The surface this antibody covered was a patch of helices and neighboring loops on a helix-turn-helix transcriptional regulator from Acetobacteraceae, where charged and polar side chains lay among hydrophobic ones.

Here was the target: MNSEWVYKELGQKIRERRNDLGLTQLELAQKIGLARGSVANIEAGRQSVLLHQFLTLCSVLDLDPCLALPSPNLESEEQIEMPENVRNAVQKLKKISGKIGSEKS

And here was the starting antibody Fv: VH: QVQLVQSGAEVKKPGSSVKVSCKASGGTSSSINDEISWVRQAPGQGLEWMGGILVIFGIANYAQKFQGRVTITADESTSTAYMELSSLRSEDTAVYYCARSRAGGPFEVWGQGTTVTVSS VL: DIQMTQSPSSVSTSVGDRVTITCRASQDVSRFLAWYQQKPGKAPKLLIYDASNLQSGVPSRFSGSGSGTDFTLTISTLQPEDFATYYCQQYITPPYTFGGGTKVDIK

Co-folded model of the target and the binder:
Amino acid sequence: MNSEWVYKELGQKIRERRNDLGLTQLELAQKIGLARGSVANIEAGRQSVLLHQFLTLCSVLDLDPCLALPSPNLESEEQIEMPENVRNAVQKLKKISGKIGSEKS
Amino acid sequence: QVQLVQSGAEVKKPGSSVKVSCKASGGTSSSINDEISWVRQAPGQGLEWMGGILVIFGIANYAQKFQGRVTITADESTSTAYMELSSLRSEDTAVYYCARSRAGGPFEVWGQGTTVTVSS
Amino acid sequence: DIQMTQSPSSVSTSVGDRVTITCRASQDVSRFLAWYQQKPGKAPKLLIYDASNLQSGVPSRFSGSGSGTDFTLTISTLQPEDFATYYCQQYITPPYTFGGGTKVDIK
Repeated sequence: MNSEWVYKELGQKIRERRNDLGLTQLELAQKIGLARGSVANIEAGRQSVLLHQFLTLCSVLDLDPCLALPSPNLESEEQIEMPENVRNAVQKLKKISGKIGSEKS
Repeated sequence: QVQLVQSGAEVKKPGSSVKVSCKASGGTSSSINDEISWVRQAPGQGLEWMGGILVIFGIANYAQKFQGRVTITADESTSTAYMELSSLRSEDTAVYYCARSRAGGPFEVWGQGTTVTVSS
Repeated sequence: DIQMTQSPSSVSTSVGDRVTITCRASQDVSRFLAWYQQKPGKAPKLLIYDASNLQSGVPSRFSGSGSGTDFTLTISTLQPEDFATYYCQQYITPPYTFGGGTKVDIK
């Protein structure tokens, strides 16, 4: 499994959530301190994100990080091929998600 | 309704530090979208944003004017945010407010303010 | 940093008057503009968000308009409790800067 599919799926979820909130790419970029072109590339899966950028994106978009991350087959950890920064984020966010809960009414 | 309750007034000498607390109560638990900002107001002056923190992730952002002198932290387990301002000068005499928002949103709830007086 | 310029700095007016306050941003802030009311010794209170949306519990005599760089707060029929200082604020990008304030005083 290459990393390209991970960023394409993440980018699609970011785009969907941004549209749900009625934000343009430029507006989102300004809120997270990136250029509009960087948001466009992230949404298209052409550009990776730093961990803190990912967390800031999730906060601004009110997007649960665990739902934002692609859902690999977790039946075997040996089948999981994700960048280390993404893996570390998933582990950290599972702790946080457990404290907050999975759904807000 | 969420309320923000701040620590009490402080009198400080130049060169010292102050740490102001801001406790959220009476509302829902924190969400990933929650941000606490700190805004100060010198006597007879307007409002000045100092910085803010995404409370769940502990990601802080600071106005460049205060970078290096201000530290904003949050303790999610106690629903409390803190602002520490170091190397105090007389021009740091102000009322310090905390305010709650959605990340990057308007300031929906404000604390009562904490007066910090810096004098020799 | 985005500079927010408010005018007038003060206005002397009477109960029942219509009051108009303007705010200009040095850069395009889209709709991400808030208006706050502050009375002496009190914390600011959110009145208007996203340029034109009335915050819950705020009387309908308050309204906001504008987008981009030019914004207006209007009080259609001033009430005694409306004598206060009003601030605009942009929140499109940090630092979230405020206007200099407009003091609305009794004539």

Every structure and every change in binding I describe was predicted, and none was measured. Numbering runs sequentially along each chain. Antibody residues are called heavy or light, and the rest are the target's.

At the start, heavy L54, F57, I59 and A103 lay against the helix bearing H52, L55, S59 and V60, while heavy N33 met D62 in the loop beyond. Light S30, R31 and F32 gathered around E27, and the third light loop hydrogen-bonded to Q30 and K31. Each mutant was compared with the best design so far, which I call the parent.

The first mutant combined heavy S31T, light S30R and light Y91Q, and predicted binding was far weaker. In the parent, light S30 hydrogen-bonded to E27 and the backbone of light Y91 to K31, while heavy S31 had no lasting contact. Arginine might seem a natural partner for E27, but the mutant could not be placed reliably, so its contacts were unknown.

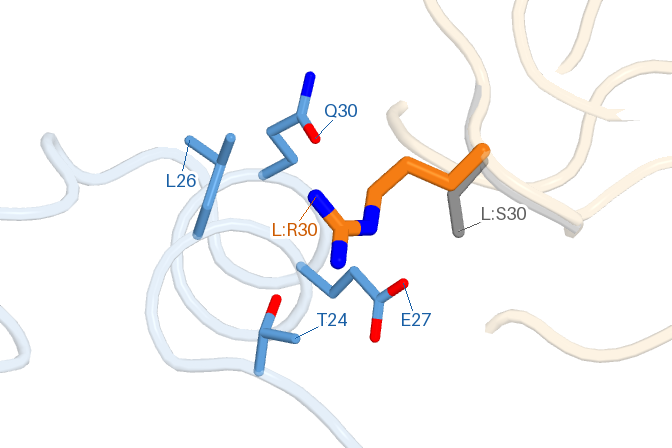
Light S30R is laid onto the parent's pose near E27 and Q30, with the old side chain gray, the new one orange and target residues blue. The close-ups each come from a single predicted structure, whose polar contacts are dashed; only those that persist from model to model count as bonds in the text.

Heavy I32L with light S30M was predicted to be harmful. Heavy I32 had bonded to S59 through its backbone, which leucine could also do, whereas methionine lacks the hydroxyl that light S30 offered E27. That loss was a plausible cause, though there was no dependable structure to check.

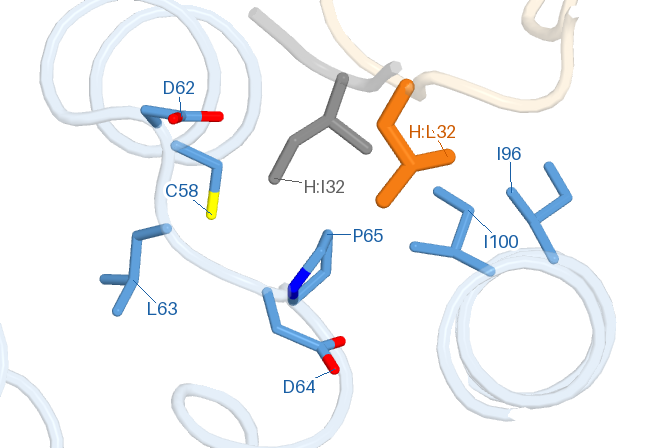
Heavy I32L is shown with D62, L63, D64 and P65.

Next came heavy N33F, heavy R102Y and light T93V, together far inferior by the score. Heavy N33 had rested on D62 and light T93 had bonded to the backbone of Q30, while heavy R102 had no regular partner. No clear pose emerged, but hydrophobic side chains may have been poor replacements at those polar contacts.

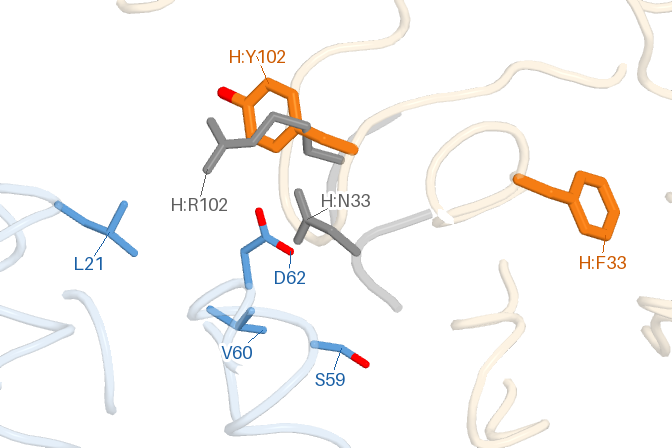
Heavy N33F and R102Y are laid onto the parent's pose near L21, S59, V60 and D62.

Heavy A103M and G104Q were predicted to diminish binding greatly. Heavy A103 had nestled against S59 and V60, and the backbone of heavy G104 had bonded to K31. The new arrangement was uncertain, but my inference is that this loop ran too close to the target for a pair of long side chains.

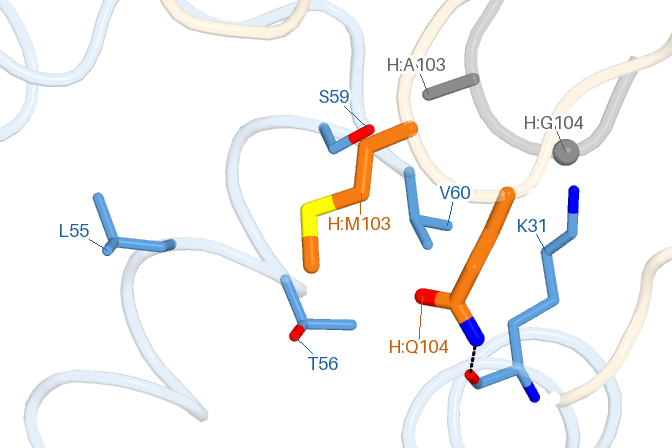
Heavy A103M and G104Q appear with K31, T56, S59 and V60.

With heavy N33S, heavy L54I and light P94Q, predicted binding was stronger. Where asparagine had leaned on D62, heavy S33 hydrogen-bonded to the backbone of S59. Heavy I54 stayed against S59, and light Q94 gave up proline's faint contact with Q30 and K31. Elsewhere, heavy I32 gained D62 and heavy I59 lost H52. A short hydroxyl side chain suits exposed backbone near a helix end, though its share of the gain was not isolated. This mutant became the parent.

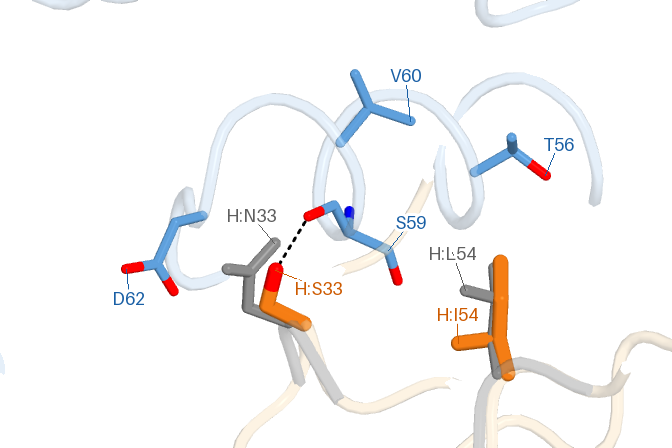
Heavy N33S and L54I are shown beside T56, S59, V60 and D62.

Heavy S33A with light Y91I was inferior by the score. Alanine removed the hydroxyl available to S59, and isoleucine replaced an aromatic residue whose backbone had bonded to K31. Either swap could have mattered, and no trustworthy pose helped to separate them.

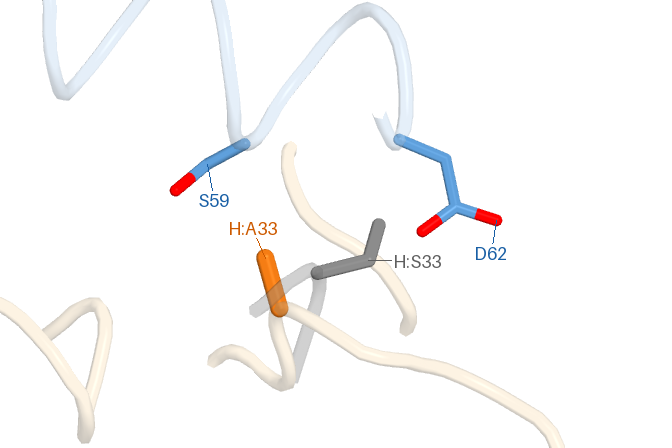
Heavy S33A is laid onto the parent's pose beside S59 and D62.

Heavy I32Y, heavy A103S and light F32Y left predicted binding about the same. Heavy Y32 kept the backbone bond to S59 and the contact with P65, but traded D62 and L63 for D64, to which it hydrogen-bonded. Heavy S103 added a bond to S59, heavy S33 met D62, and light Y32 held E27 and K31 but lost L23. New hydrogen bonds may only have repaid the cost of taking polar groups out of water. The parent stayed.

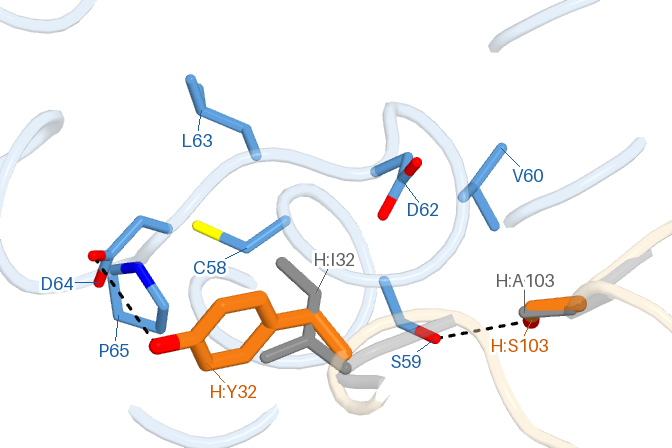
Heavy I32Y and A103S appear with S59, V60, D62, D64 and P65.

The pair light D28I and R31M was predicted to diminish binding. In this parent, light D28 only grazed Q30, and light R31 only brushed L21, G22, L23 and E27. Still, that arginine had formed a salt bridge with E27 at the start, so losing its charge may have counted. The mutant's own contacts could not be established.

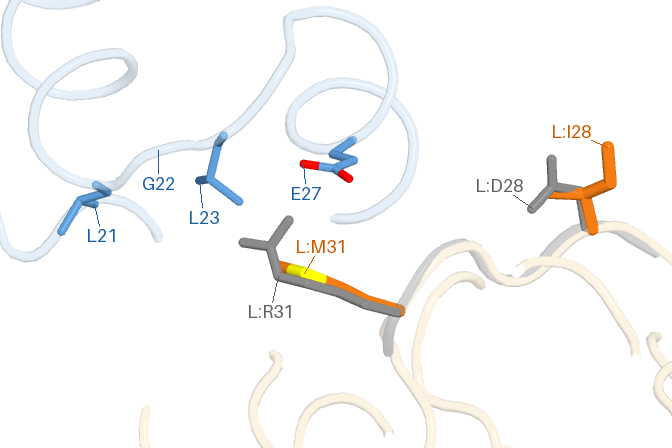
Light R31M and D28I are laid onto the parent's pose near L21, G22, L23 and E27.

Heavy E35A and I56P were predicted to boost binding. Neither position had a persistent contact in the parent, and heavy A35 still had none. Heavy P56, however, settled against I100, and heavy I54 gained T56. Proline may have shaped the loop while offering its ring to a hydrophobic neighbor, or removing the glutamate may have helped indirectly. Both swaps were carried forward.

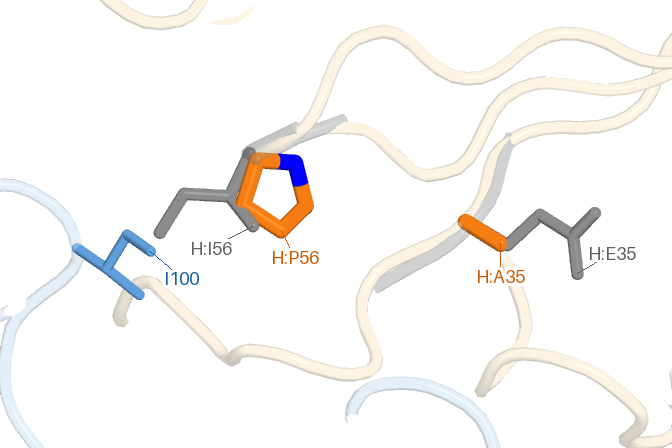
Heavy I56P and E35A are shown with I100, the old binder laid onto the new pose.

For heavy S33V with light F32Y, predicted binding was much weaker. Heavy S33 had been bonding to both D62 and the backbone of S59, and light F32 had lain across L23, E27 and K31. No convincing pose was found. Since light F32Y had appeared in a harmless combination, suspicion fell on valine, whose side chain cannot hydrogen-bond.

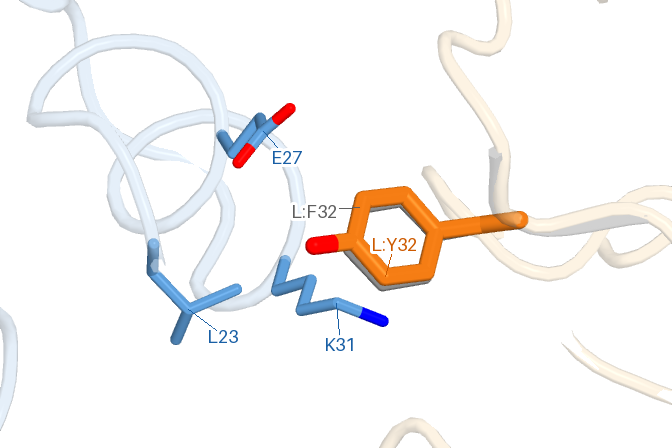
Light F32Y is laid onto the parent's pose against L23, E27 and K31.

Heavy I32V with light T93P was superior by the score. Heavy V32 kept isoleucine's backbone bond to S59 and its contacts with D62, P65 and I100. Light P93 skimmed Q30 as threonine had, and light I92 actually lost its backbone bond and packing with K31. The contacts did not explain the gain, but this became the parent.

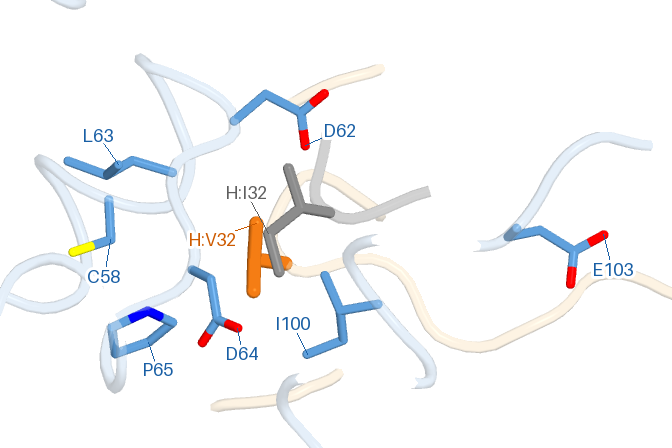
Heavy I32V appears among D62, P65, I100 and E103.

Heavy V32A, heavy S33D and light Y91F were predicted to be very harmful. Alanine offered less surface than valine to D62, P65 and I100. Heavy S33 had been loosely touching S59 and D62, so aspartate may have brought like charges together. Light Y91 had only brushed K31. Without a reliable pose, the blame could not be divided.

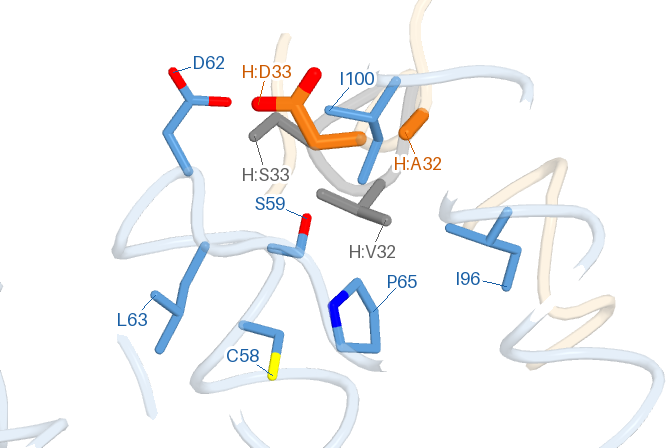
Heavy V32A and S33D are shown with S59, D62, P65 and I100.

Heavy V32Y and I59L gave weaker predicted binding. Tyrosine kept the bond to S59 and added bonds to D62 and D64, but left I100, and heavy S31 and S33 also engaged D62. Meanwhile heavy L59 held L55 without H52, and heavy I54 lost T56. The added polar contacts apparently did not offset the other changes, though neither swap could be singled out.

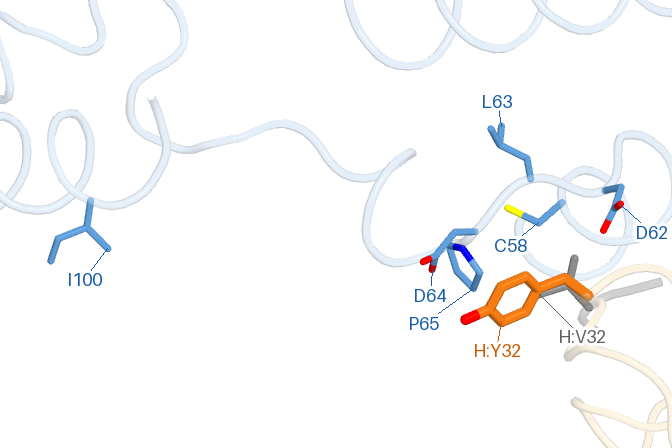
Heavy V32Y appears beside D62, L63, D64, P65 and I100.

Heavy I54Y with light P93R was about level with the parent by the score. Heavy Y54 covered T56 and S59 as isoleucine had, and light R93 turned a glancing contact with Q30 into a hydrogen bond. Heavy V32 and F57 gained C58, but heavy V32 lost its bond to S59, heavy I59 lost H52, and light I92 lost E27. Gains and losses seemed to cancel, and neither swap was kept.

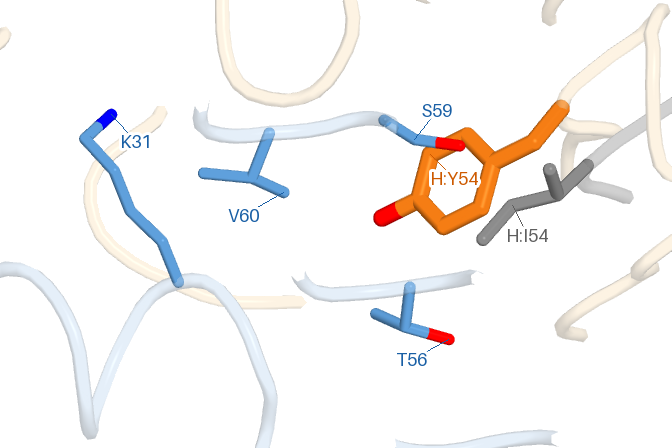
Heavy I54Y is shown with K31, T56, S59 and V60.

Heavy V32P and light I92L were predicted to be harmless, with no clear benefit. Proline retained the backbone bond to S59 but no longer lay against D62, P65 or I100. Light L92 added K31 to E27 and Q30, and heavy S33 closed on D62, perhaps in compensation. The parent was unchanged.

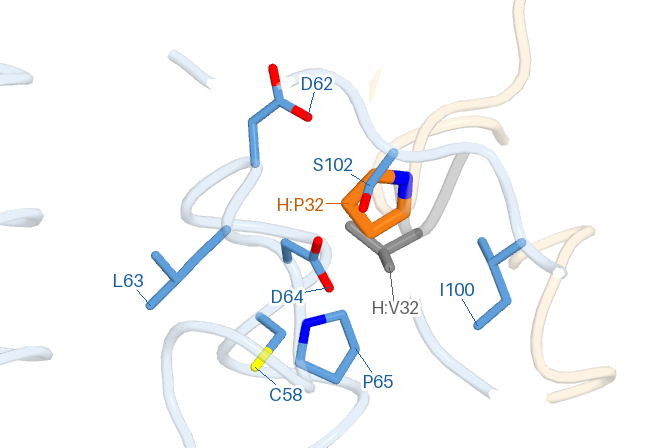
Heavy V32P appears near C58, D62, P65 and I100.

With heavy V32W and I54L, predicted binding hardly moved. Tryptophan kept valine's contacts, spread onto L63, D64, I96 and S97, and added a backbone bond to D62, as did heavy S33. Heavy L54 still lay on T56 and S59. The wider contact brought no predicted advantage, for reasons the structure did not reveal, and the swaps were dropped.

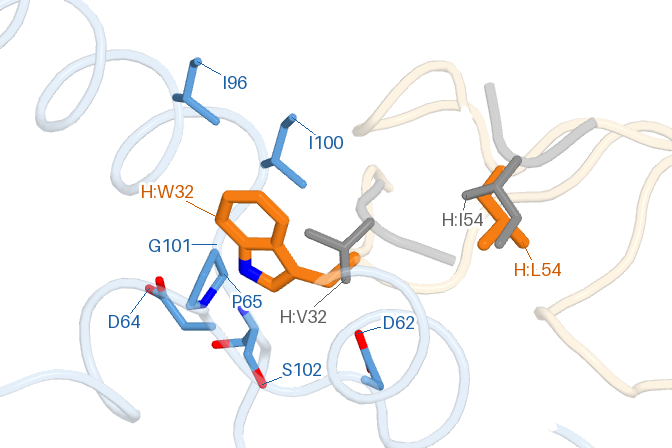
Heavy V32W and I54L are shown with D62, D64, P65, I96 and I100.

The best design therefore carried heavy I32V, N33S, E35A, L54I and I56P, with light T93P and P94Q. Its predicted binding was far stronger than the starting design's, and its interface was modelled with confidence.

Here was its sequence: VH: QVQLVQSGAEVKKPGSSVKVSCKASGGTSSSVSDAISWVRQAPGQGLEWMGGIIVPFGIANYAQKFQGRVTITADESTSTAYMELSSLRSEDTAVYYCARSRAGGPFEVWGQGTTVTVSS VL: DIQMTQSPSSVSTSVGDRVTITCRASQDVSRFLAWYQQKPGKAPKLLIYDASNLQSGVPSRFSGSGSGTDFTLTISTLQPEDFATYYCQQYIPQPYTFGGGTKVDIK

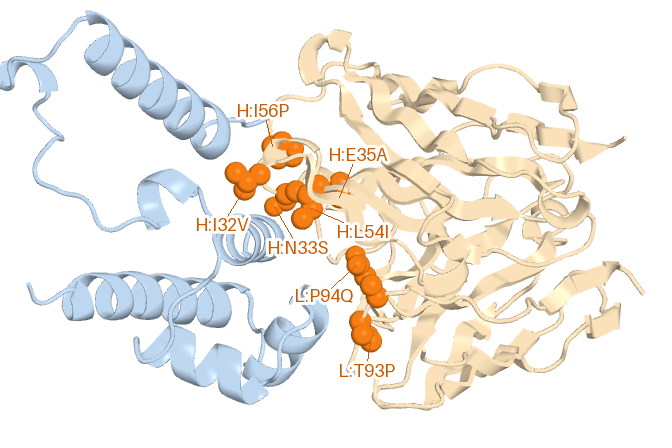
The final complex has the target in pale blue, the binder in pale orange, and side chains that differ from the start as orange spheres.

So what did this target want? Along the helix from H52 to V60, the predictions favored hydrophobic cover from heavy I54, F57 and I59, with leucine or tyrosine also tolerated at heavy 54. They favored small residues at heavy 103 and 104, beside S59 and K31. Heavy 32 bonded to S59 through its backbone and accepted varied side chains, with compact valine enough to meet D62, P65 and I100. Serine was preferred at heavy 33, and heavy A35 with P56 was favored as a pair. On the light chain, the best design surrounded E27 with a hydroxyl at light 30, a positive charge at light 31, an aromatic ring at light 32 and an aliphatic side chain at light 92.

The predictions went against mutants with hydrophobic or acidic residues at heavy 33, long side chains at heavy 103 and 104, or replacements for light S30, R31 or Y91, although those swaps always came with others. Nor did they reliably reward extra bulk or extra hydrogen bonds.